Side-chain changes in a nanobody against a peptidylprolyl isomerase

Target, a peptidylprolyl isomerase: MSAPATTQIEILQEGSGARPNVGDLVTIHYTGTLENGKKFDSSRDRGKPFQCTIGVGQVIKGWDTAIPQLTVGSRSKLTIPGHEAYGPRGFPGLIPPNATLIFDVELLGVN

Starting nanobody: QVQLVETGGGLVQPGGSLRLSCTASGFPLSNYAMNWVRQAPGKGLEWLSGIFNLLQIEWYADSVKGRFTISRDNAKNTLYLQMNSLQPDDTAVYFCAKGIYAYLDGEGNVSGFDYWGQGTQVTVSS

The two are predicted to dock like this:
């Protein structure tokens, strides 16, 4: 399957809460995998949700563009092309250059 | 206003060690991806190491892995690069840079970070 031009969002489960604004603190559980299914990271493995300020460059561009479109309580699959993730540098041995990344994201809270 | 100021460069003999510092102002560096890059004489910019919040990892280019250690002190808003076993090929101007995305141009030079420091010179020679 070819990489998408921009980050794609598939809603797996709708939420009922608010959508984050740029600059909001978001609380997220996620699992990230390569296209071949190999996991490279998961907040669930650490047993603690991840928090960041969204839309301000603390996380990859694919998250900054996609997360504000989600509702609190939602579960989503994000397909993020390499140029919206870690680009040609990647993390050799963990994330190949220009790798498309798949994130299962559960938006747990805003602020 | 965002500023990054590198210090700690100098002249060191082969096999020696040096610790570089990068003090940030205008933003809390602990919340952002931070990087060290260098430019050797007549060469392009080479990415060396980064510390990344989303993955919660430190990562290193193969050329410095095992010799260099990136770290930070959040209370001082300062990024560090501990450099051990320095060799003449490590001679360069060293920069800290803010940003996640490292773009490679057609010549393999790294670019695309949000902000860069002015750099600090490291010279390794007998």
């Amino acid at each position: 399957m070819s990489a998408p031009a921009t980050t794609q969002i598939e809603i797996l489960q709708e939420g009922s809460g608010a959508r984050p604004n740029v600059g909001d603190l978001v609380t997220i559980h996620y699992t990230g995998t390569l296209e071949n299914g190999k996991k490279f990271d998961s907040s669930r493995d650490r047993g603690k949700p991840f928090q960041c300020t969204i839309g301000v460059g603390q996380v990859i561009k694919g998250w900054d563009t996609a997360i504000p479109q989600l509702t609190v309580g939602s579960r989503s699959k994000l397909t993020i092309p390499g140029h919206e993730a870690y680009g040609p540098r990647g993390f050799p041995g963990l994330i190949p250059p220009n790798a498309t990344l798949i994130f299962d994201v559960e938006l747990l809270g805003v602020n | 206003q965002v500023q990054l100021v590198e210090t700690g460069g100098g002249l060191v003999q082969p096999g020696g060690s040096l610790r570089l510092s990068c003090t940030a102002s205008g933003f809390p560096l602990s919340n952002y991806a931070m990087n060290w890059v260098r430019q050797a004489p007549g060469k392009g910019l080479e990415w060396l190491s980064g510390i990344f919040n989303l993955l919660q990892i430190e990562w290193y280019a193969d050329s410095v892995k095992g010799r260099f250690t990136i770290s930070r002190d959040n209370a001082k808003n300062t990024l560090y690069l501990q450099m051990n076993s320095l060799q003449p090929d490590d001679t360069a101007v060293y920069f800290c840079a803010k940003g996640i995305y490292a773009y490679l141009d057609g010549e393999g030079n790294v670019s695309g970070f949000d902000y860069w420091g002015q750099g600090t010179q490291v010279t390794v020679s007998s």

Each chain is numbered sequentially, without an antibody numbering scheme. All complexes are computer models, and all binding outcomes are predictions from them, not measurements.

The site is a hydrophobic pocket lined by the target's Tyr30, Phe40, Phe50, Val59, Ile60, Trp63 and Tyr86. Around it lie the target's Arg46, a loop carrying Gly57 and Gln58, and a longer loop from His83 to Ile95. The starting binder reaches the pocket with Leu54 and Leu55 of CDR2 and Ile100 of CDR3. Its CDR1 rests against the shorter loop, while its Trp47, Phe52, Trp59 and Tyr101 lie along the longer one.

1. Tyr32→Phe/Leu54→Tyr/Gln56→Tyr is predicted to bind far worse than the start. Originally, the binder's Tyr32 lies against target Gly57 and Gln58, its Leu54 sits in the pocket, and its Gln56 hydrogen-bonds to target Arg46. The variant cannot be placed reliably on the target. A bulky, hydroxyl-bearing ring may fit the leucine's space poorly, but the three changes cannot be separated.

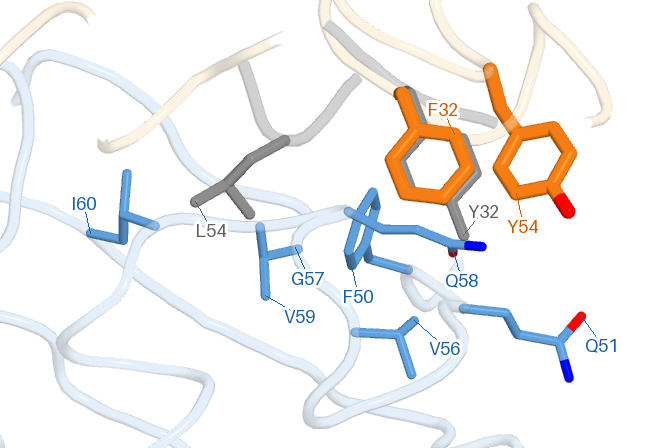
Leu54→Tyr and Tyr32→Phe laid onto the earlier pose near target Phe50, Gln58 and Val59, with old side chains gray, new ones orange and target residues blue. Here and below, any dashes link polar atoms that lie close in one sampled model; the discussion ignores those that don't recur across predictions.

2. Asn31→Thr/Ile100→Asn is predicted to improve binding over the start, and both changes are carried forward. In CDR1, Thr31 adds a hydrogen bond to target Gln58, which asparagine only leaned on. In CDR3, Asn100 trades isoleucine's packing against target Val59 and Tyr86 for a hydrogen bond to the Val59 backbone, keeping the Ile60 contact and the backbone bond to Arg89. Either new polar contact could account for the gain.

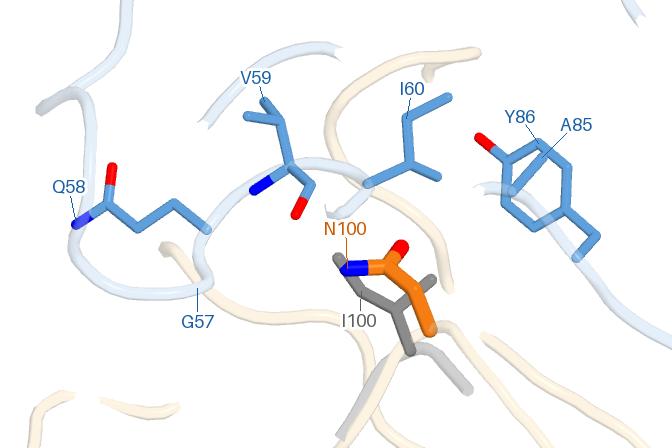
Ile100→Asn beside target Val59, Ile60 and Tyr86.

3. Gln56→Trp, in CDR2, is far inferior by the score to design 2. Tryptophan still touches target Arg46 but loses glutamine's hydrogen bond, having no carbonyl on its side chain to offer the guanidinium. The binder's Leu54 also loses contact with target Val59, so the large ring may disturb how the loop sits in the pocket.

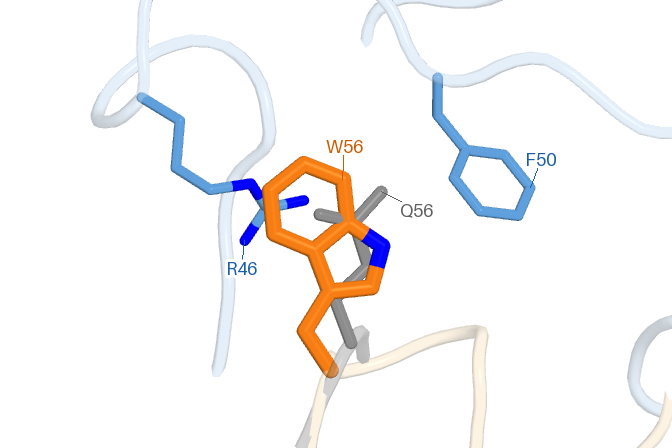
Gln56→Trp with target Arg46 and Phe50.

4. Phe52→Pro/Gln56→Arg is predicted to impair binding severely relative to design 2. No dependable complex emerges, so only the old contacts offer clues. Proline removes the ring that lay against target Arg89 and Phe91 and constrains the CDR2 backbone, while arginine would bring a positive charge next to target Arg46. Either could be costly.

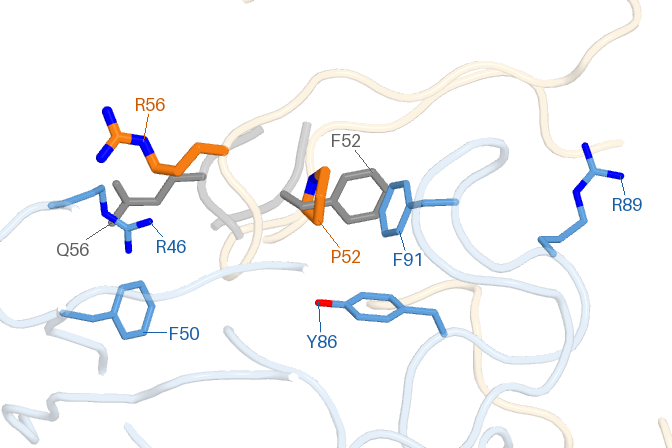
Gln56→Arg and Phe52→Pro near target Arg46, Arg89 and Phe91.

5. Asn53→Lys is predicted to bind better than design 2 and becomes the best design so far. This CDR2 asparagine only grazed target Phe50 and Gln58, whereas lysine rests against both and reaches Cys52. No salt bridge appears, so the benefit probably comes from the long aliphatic stem covering surface that the short amide could not.

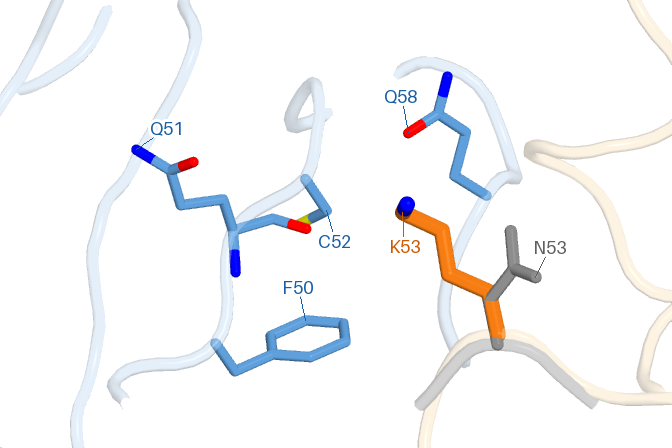
Asn53→Lys beside target Phe50, Cys52 and Gln58.

6. Leu54→Tyr/Tyr101→Phe is predicted to be strongly deleterious in design 5. The binder's Leu54 was surrounded by target Tyr30, Phe50, Val59, Ile60 and Trp63, and its Tyr101 lay along target His83 and Tyr86 to Pro88. The variant's position is uncertain. Since design 1 also carries Leu54→Tyr, suspicion falls on crowding in the pocket, although removing the Tyr101 hydroxyl may contribute.

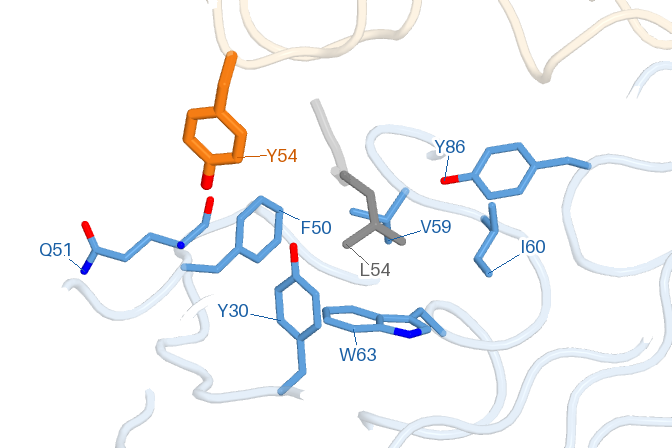
Leu54→Tyr laid onto the earlier pose among target Tyr30, Phe50, Val59 and Trp63.

7. With Tyr32→Lys/Leu55→Thr, predicted binding falls far below that of design 5. The modeling settles on no convincing arrangement. The binder's Leu55 had contacted target Phe40, Asp41, Tyr86 and Phe91, a mostly aromatic recess that a short, polar threonine would probably underfill. Lysine also removes the CDR1 ring from target Gly57 and Gln58, so the loss may be shared.

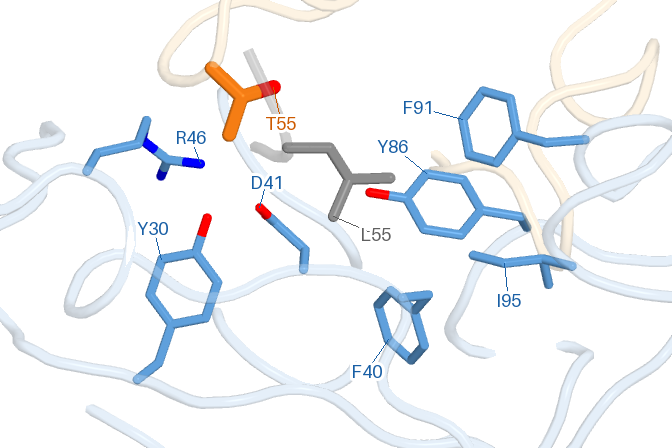
Leu55→Thr laid onto the earlier pose near target Phe40, Asp41, Tyr86 and Phe91.

8. Lys53→Thr/Ile57→Trp is greatly inferior to design 5 by the score. Threonine presumably lacks lysine's reach toward target Phe50, Cys52 and Gln58. The binder's Ile57 only brushed target Leu94, but a light contact need not mean there is room for an indole. Without a trustworthy model of this complex, both explanations remain tentative.

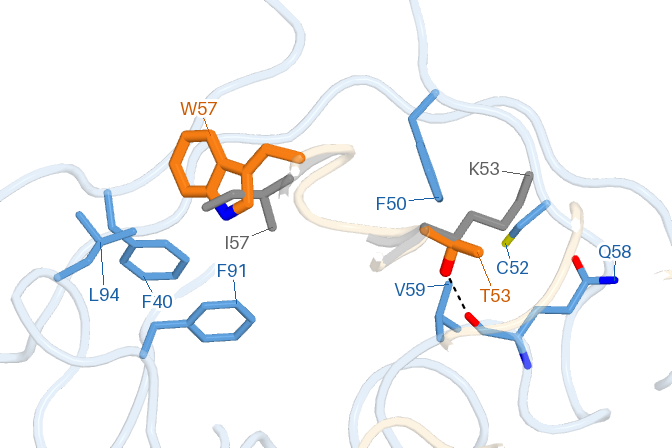
Lys53→Thr and Ile57→Trp with target Phe50, Cys52, Phe91 and Leu94.

9. Leu55→Phe is predicted to bind much worse than design 5. An aromatic ring might seem a natural partner for target Phe40, Tyr86 and Phe91, yet this change alone leaves the binder without a well-defined placement. The recess apparently selects for shape as well as hydrophobicity, accepting a branched leucine more readily than a larger, flat ring.

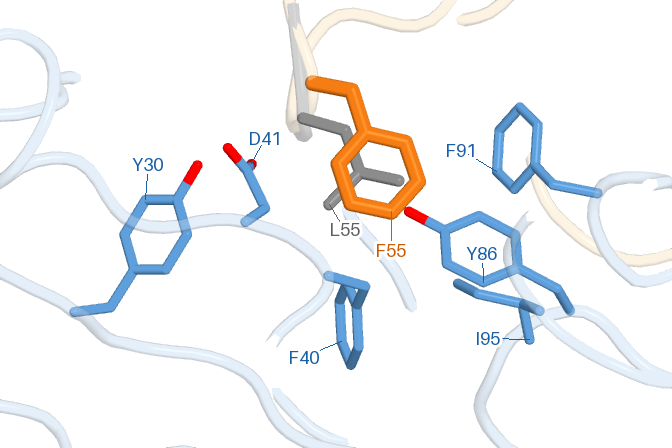
Leu55→Phe among target Phe40, Tyr86 and Phe91.

10. Tyr32→Met/Asn100→Pro is predicted to weaken binding sharply against design 5. There, the binder's Asn100 hydrogen-bonds to the backbone of target Gly57 and Val59 and makes a backbone bond with Arg89. Proline, lacking both a polar side chain and a backbone NH, makes none of these and hardly meets the target. The binder's Met32 keeps target Gln58 but loses Gly57, and its Tyr101 comes away from target His83.

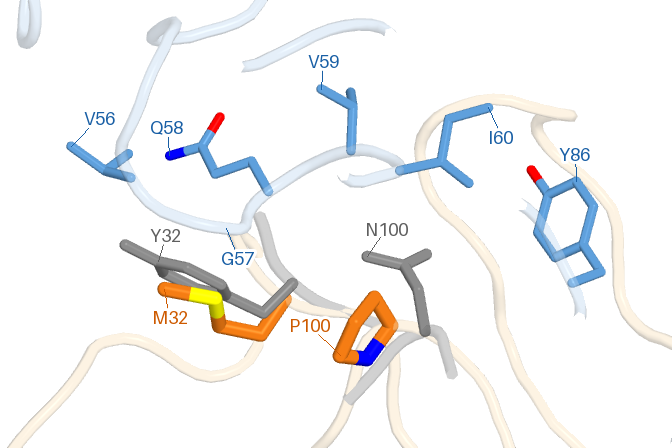
Asn100→Pro and Tyr32→Met near target Gly57, Gln58, Val59 and Tyr86.

11. Leu54→Trp is predicted to be highly deleterious compared with design 5. Leucine nestled among target Tyr30, Phe50, Val59, Ile60 and Trp63, while the tryptophan variant finds no credible seat. Here position 54 changes alone, which strengthens the inference from the two tyrosine variants that this pocket has little room for an aromatic side chain.

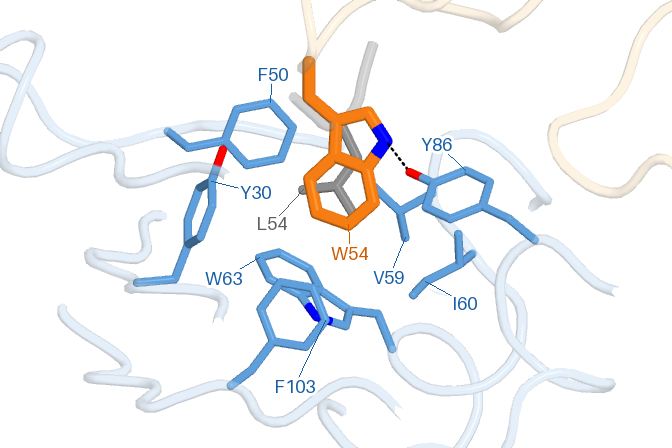
Leu54→Trp among target Tyr30, Phe50, Ile60 and Trp63.

12. Trp59→Tyr/Asn100→Ile is far inferior by the score to design 5. In CDR2, Tyr59 keeps target Phe91 and Pro92, including the hydrogen bond to the Pro92 backbone, but no longer reaches Leu94. The binder's Ile100 exchanges the bonds to target Gly57 and Val59 for added packing on Tyr86, and its Lys53 loses target Gln58. Reduced coverage of the long loop may matter, though neither change is isolated.

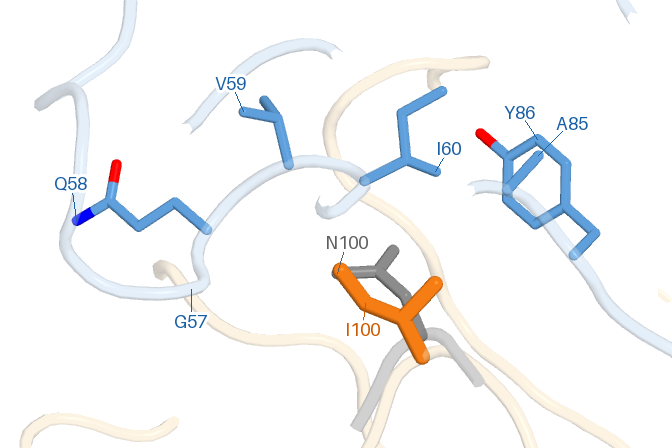
Asn100→Ile beside target Gly57, Val59, Ile60 and Tyr86.

13. Tyr101→Asp is predicted to bind worse than design 5. The CDR3 tyrosine spread across target His83, Tyr86, Gly87 and Pro88, whereas aspartate touches only Tyr86. The binder's Trp59 also loses its hydrogen bond to target Pro92. A small carboxylate, costly to strip of water, seems a poor substitute for a broad ring on this loop.

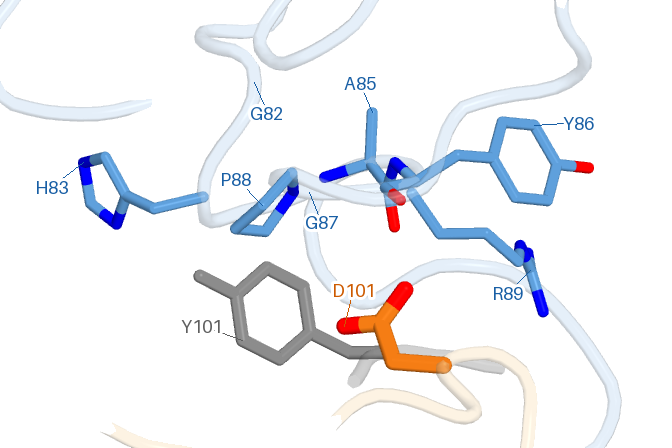
Tyr101→Asp along target His83, Tyr86, Gly87 and Pro88.

14. Phe52→Pro/Lys53→Asn/Asn100→Ile is predicted to impair binding greatly relative to design 5. The changes remove the ring against target Arg89 and Phe91, the lysine reaching target Cys52, and the amide bonded to the shorter target loop. The resulting model is too uncertain to read. Design 4 behaved similarly, making the shared Pro52 a plausible contributor.

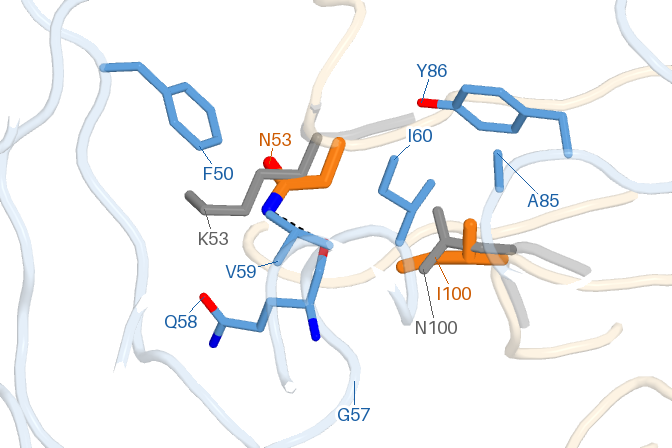
Asn100→Ile and Lys53→Asn with target Phe50, Gln58, Val59 and Tyr86.

15. Phe52→Leu is predicted to bind far worse than design 5. Leucine keeps target Phe91 and picks up Tyr86 but loses Arg89, and the binder's Leu55 parts from target Phe91. The phenyl ring therefore seems to do two jobs, offering a flat face to the arginine and supporting the packing of the neighboring leucine.

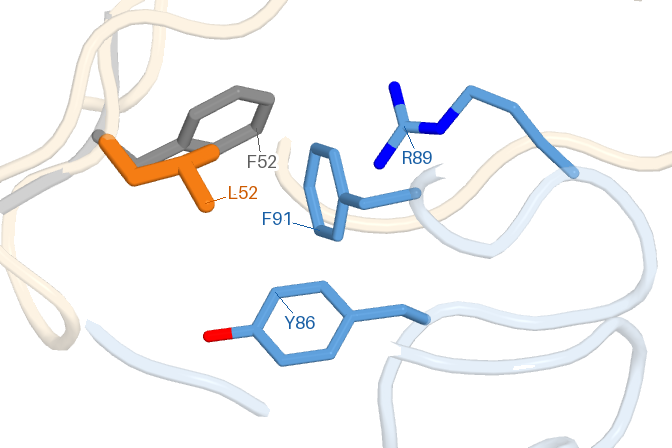
Phe52→Leu near target Tyr86, Arg89 and Phe91.

16. Asn100→Met is predicted to be very deleterious in design 5. Methionine lies against target Val59, Ile60 and Tyr86, but the hydrogen bonds to Gly57, Val59 and Arg89 all disappear, and the binder's Tyr101 loses target Tyr86. Isoleucine touches the same three residues while preserving the Arg89 bond, so the trouble may be methionine's length unsettling CDR3, more than its hydrophobicity.

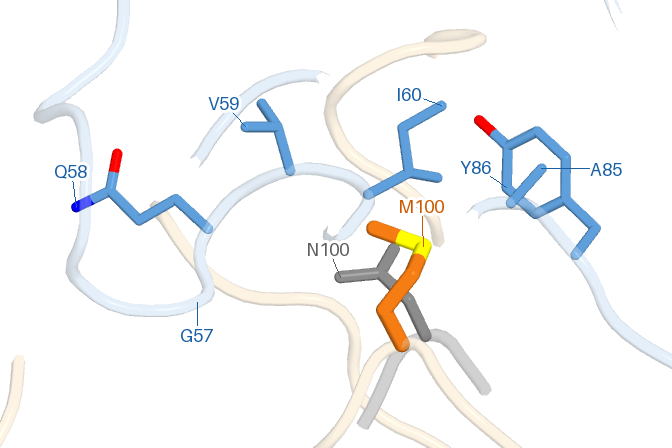
Asn100→Met beside target Val59, Ile60 and Tyr86.

17. Thr31→Asn/Asn100→Ile/Val110→Asp is superior to design 5 by the score, and all three changes are kept. Binder positions 31 and 100 return to their starting residues, giving up hydrogen bonds to target Gln58, Gly57 and Val59. Ile100 again contacts target Val59, Ile60 and Tyr86 and holds the Arg89 bond, while the binder's Tyr101 gains a hydrogen bond to the backbone of target His83. Position 110, in CDR3, makes no lasting target contact before or after. Aspartate might act through loop conformation or overall charge, but the contacts do not fully explain the gain. The result also points to Trp59→Tyr as the likelier liability in design 12.

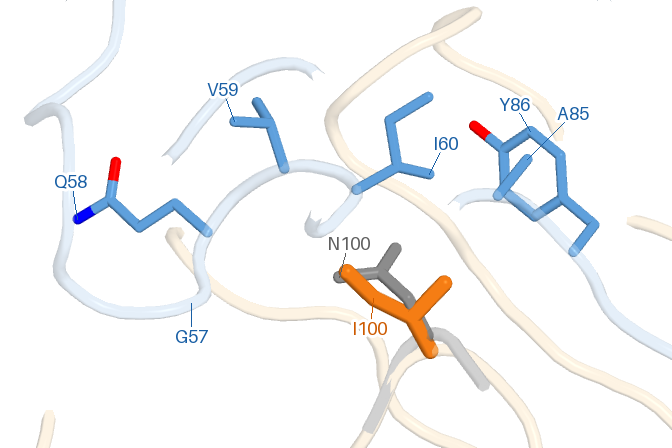
Asn100→Ile with target Gly57, Val59, Ile60 and Tyr86.

18. Tyr32→Glu/Phe52→Leu is predicted to bind much worse than design 17. The binder's Glu32 gains a hydrogen bond to target Gln58 but leaves Gly57, and its Leu52 again swaps target Arg89 for Tyr86. Although its Ile100 now touches target Gly57, its Asn31 loses target Gln58, and its Trp59 loses both target Leu94 and the bond to Pro92. Given design 15, Phe52→Leu could explain much of this, leaving the glutamate's own effect unknown.

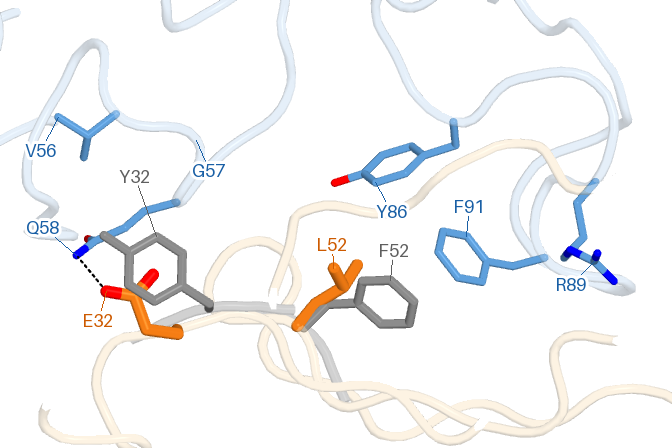
Tyr32→Glu and Phe52→Leu near target Gln58, Tyr86, Arg89 and Phe91.

The best design overall is design 17, which differs from the start by Asn53→Lys/Val110→Asp and is predicted to bind far better, with a confidently modeled interface.

Its sequence: QVQLVETGGGLVQPGGSLRLSCTASGFPLSNYAMNWVRQAPGKGLEWLSGIFKLLQIEWYADSVKGRFTISRDNAKNTLYLQMNSLQPDDTAVYFCAKGIYAYLDGEGNDSGFDYWGQGTQVTVSS

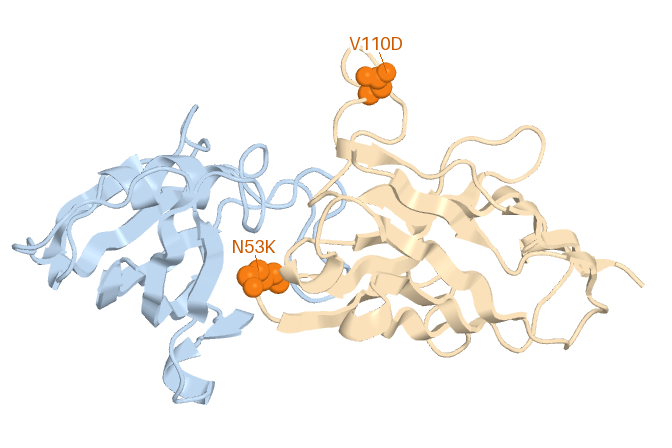
The whole final complex, with the target pale blue, the binder pale orange and the changed side chains, Lys53 and Asp110, as orange spheres.

For this target, the predictions favor a closely fitted aliphatic core with aromatic residues around it. Leucines at binder positions 54 and 55 fill the pocket, and a long side chain at 53, here lysine, extends over target Phe50, Cys52 and Gln58. On the target's long loop, the models prefer the binder's Phe52 against Arg89 and Phe91 and its Tyr101 along His83 to Pro88. The binder's Trp59 and Tyr32 complete the rim, though they were only changed alongside other residues.

Binder position 100 accepts isoleucine or asparagine, depending on the accompanying changes, and both preserve the backbone bond with target Arg89. Glutamine suits binder position 56, beside target Arg46, and Asp110 belongs to the favored combination without a clear role of its own. The predictions argue against aromatic bulk at binder positions 54 to 56, replacing the rings at 52 and 101 with smaller side chains, and methionine or proline at 100.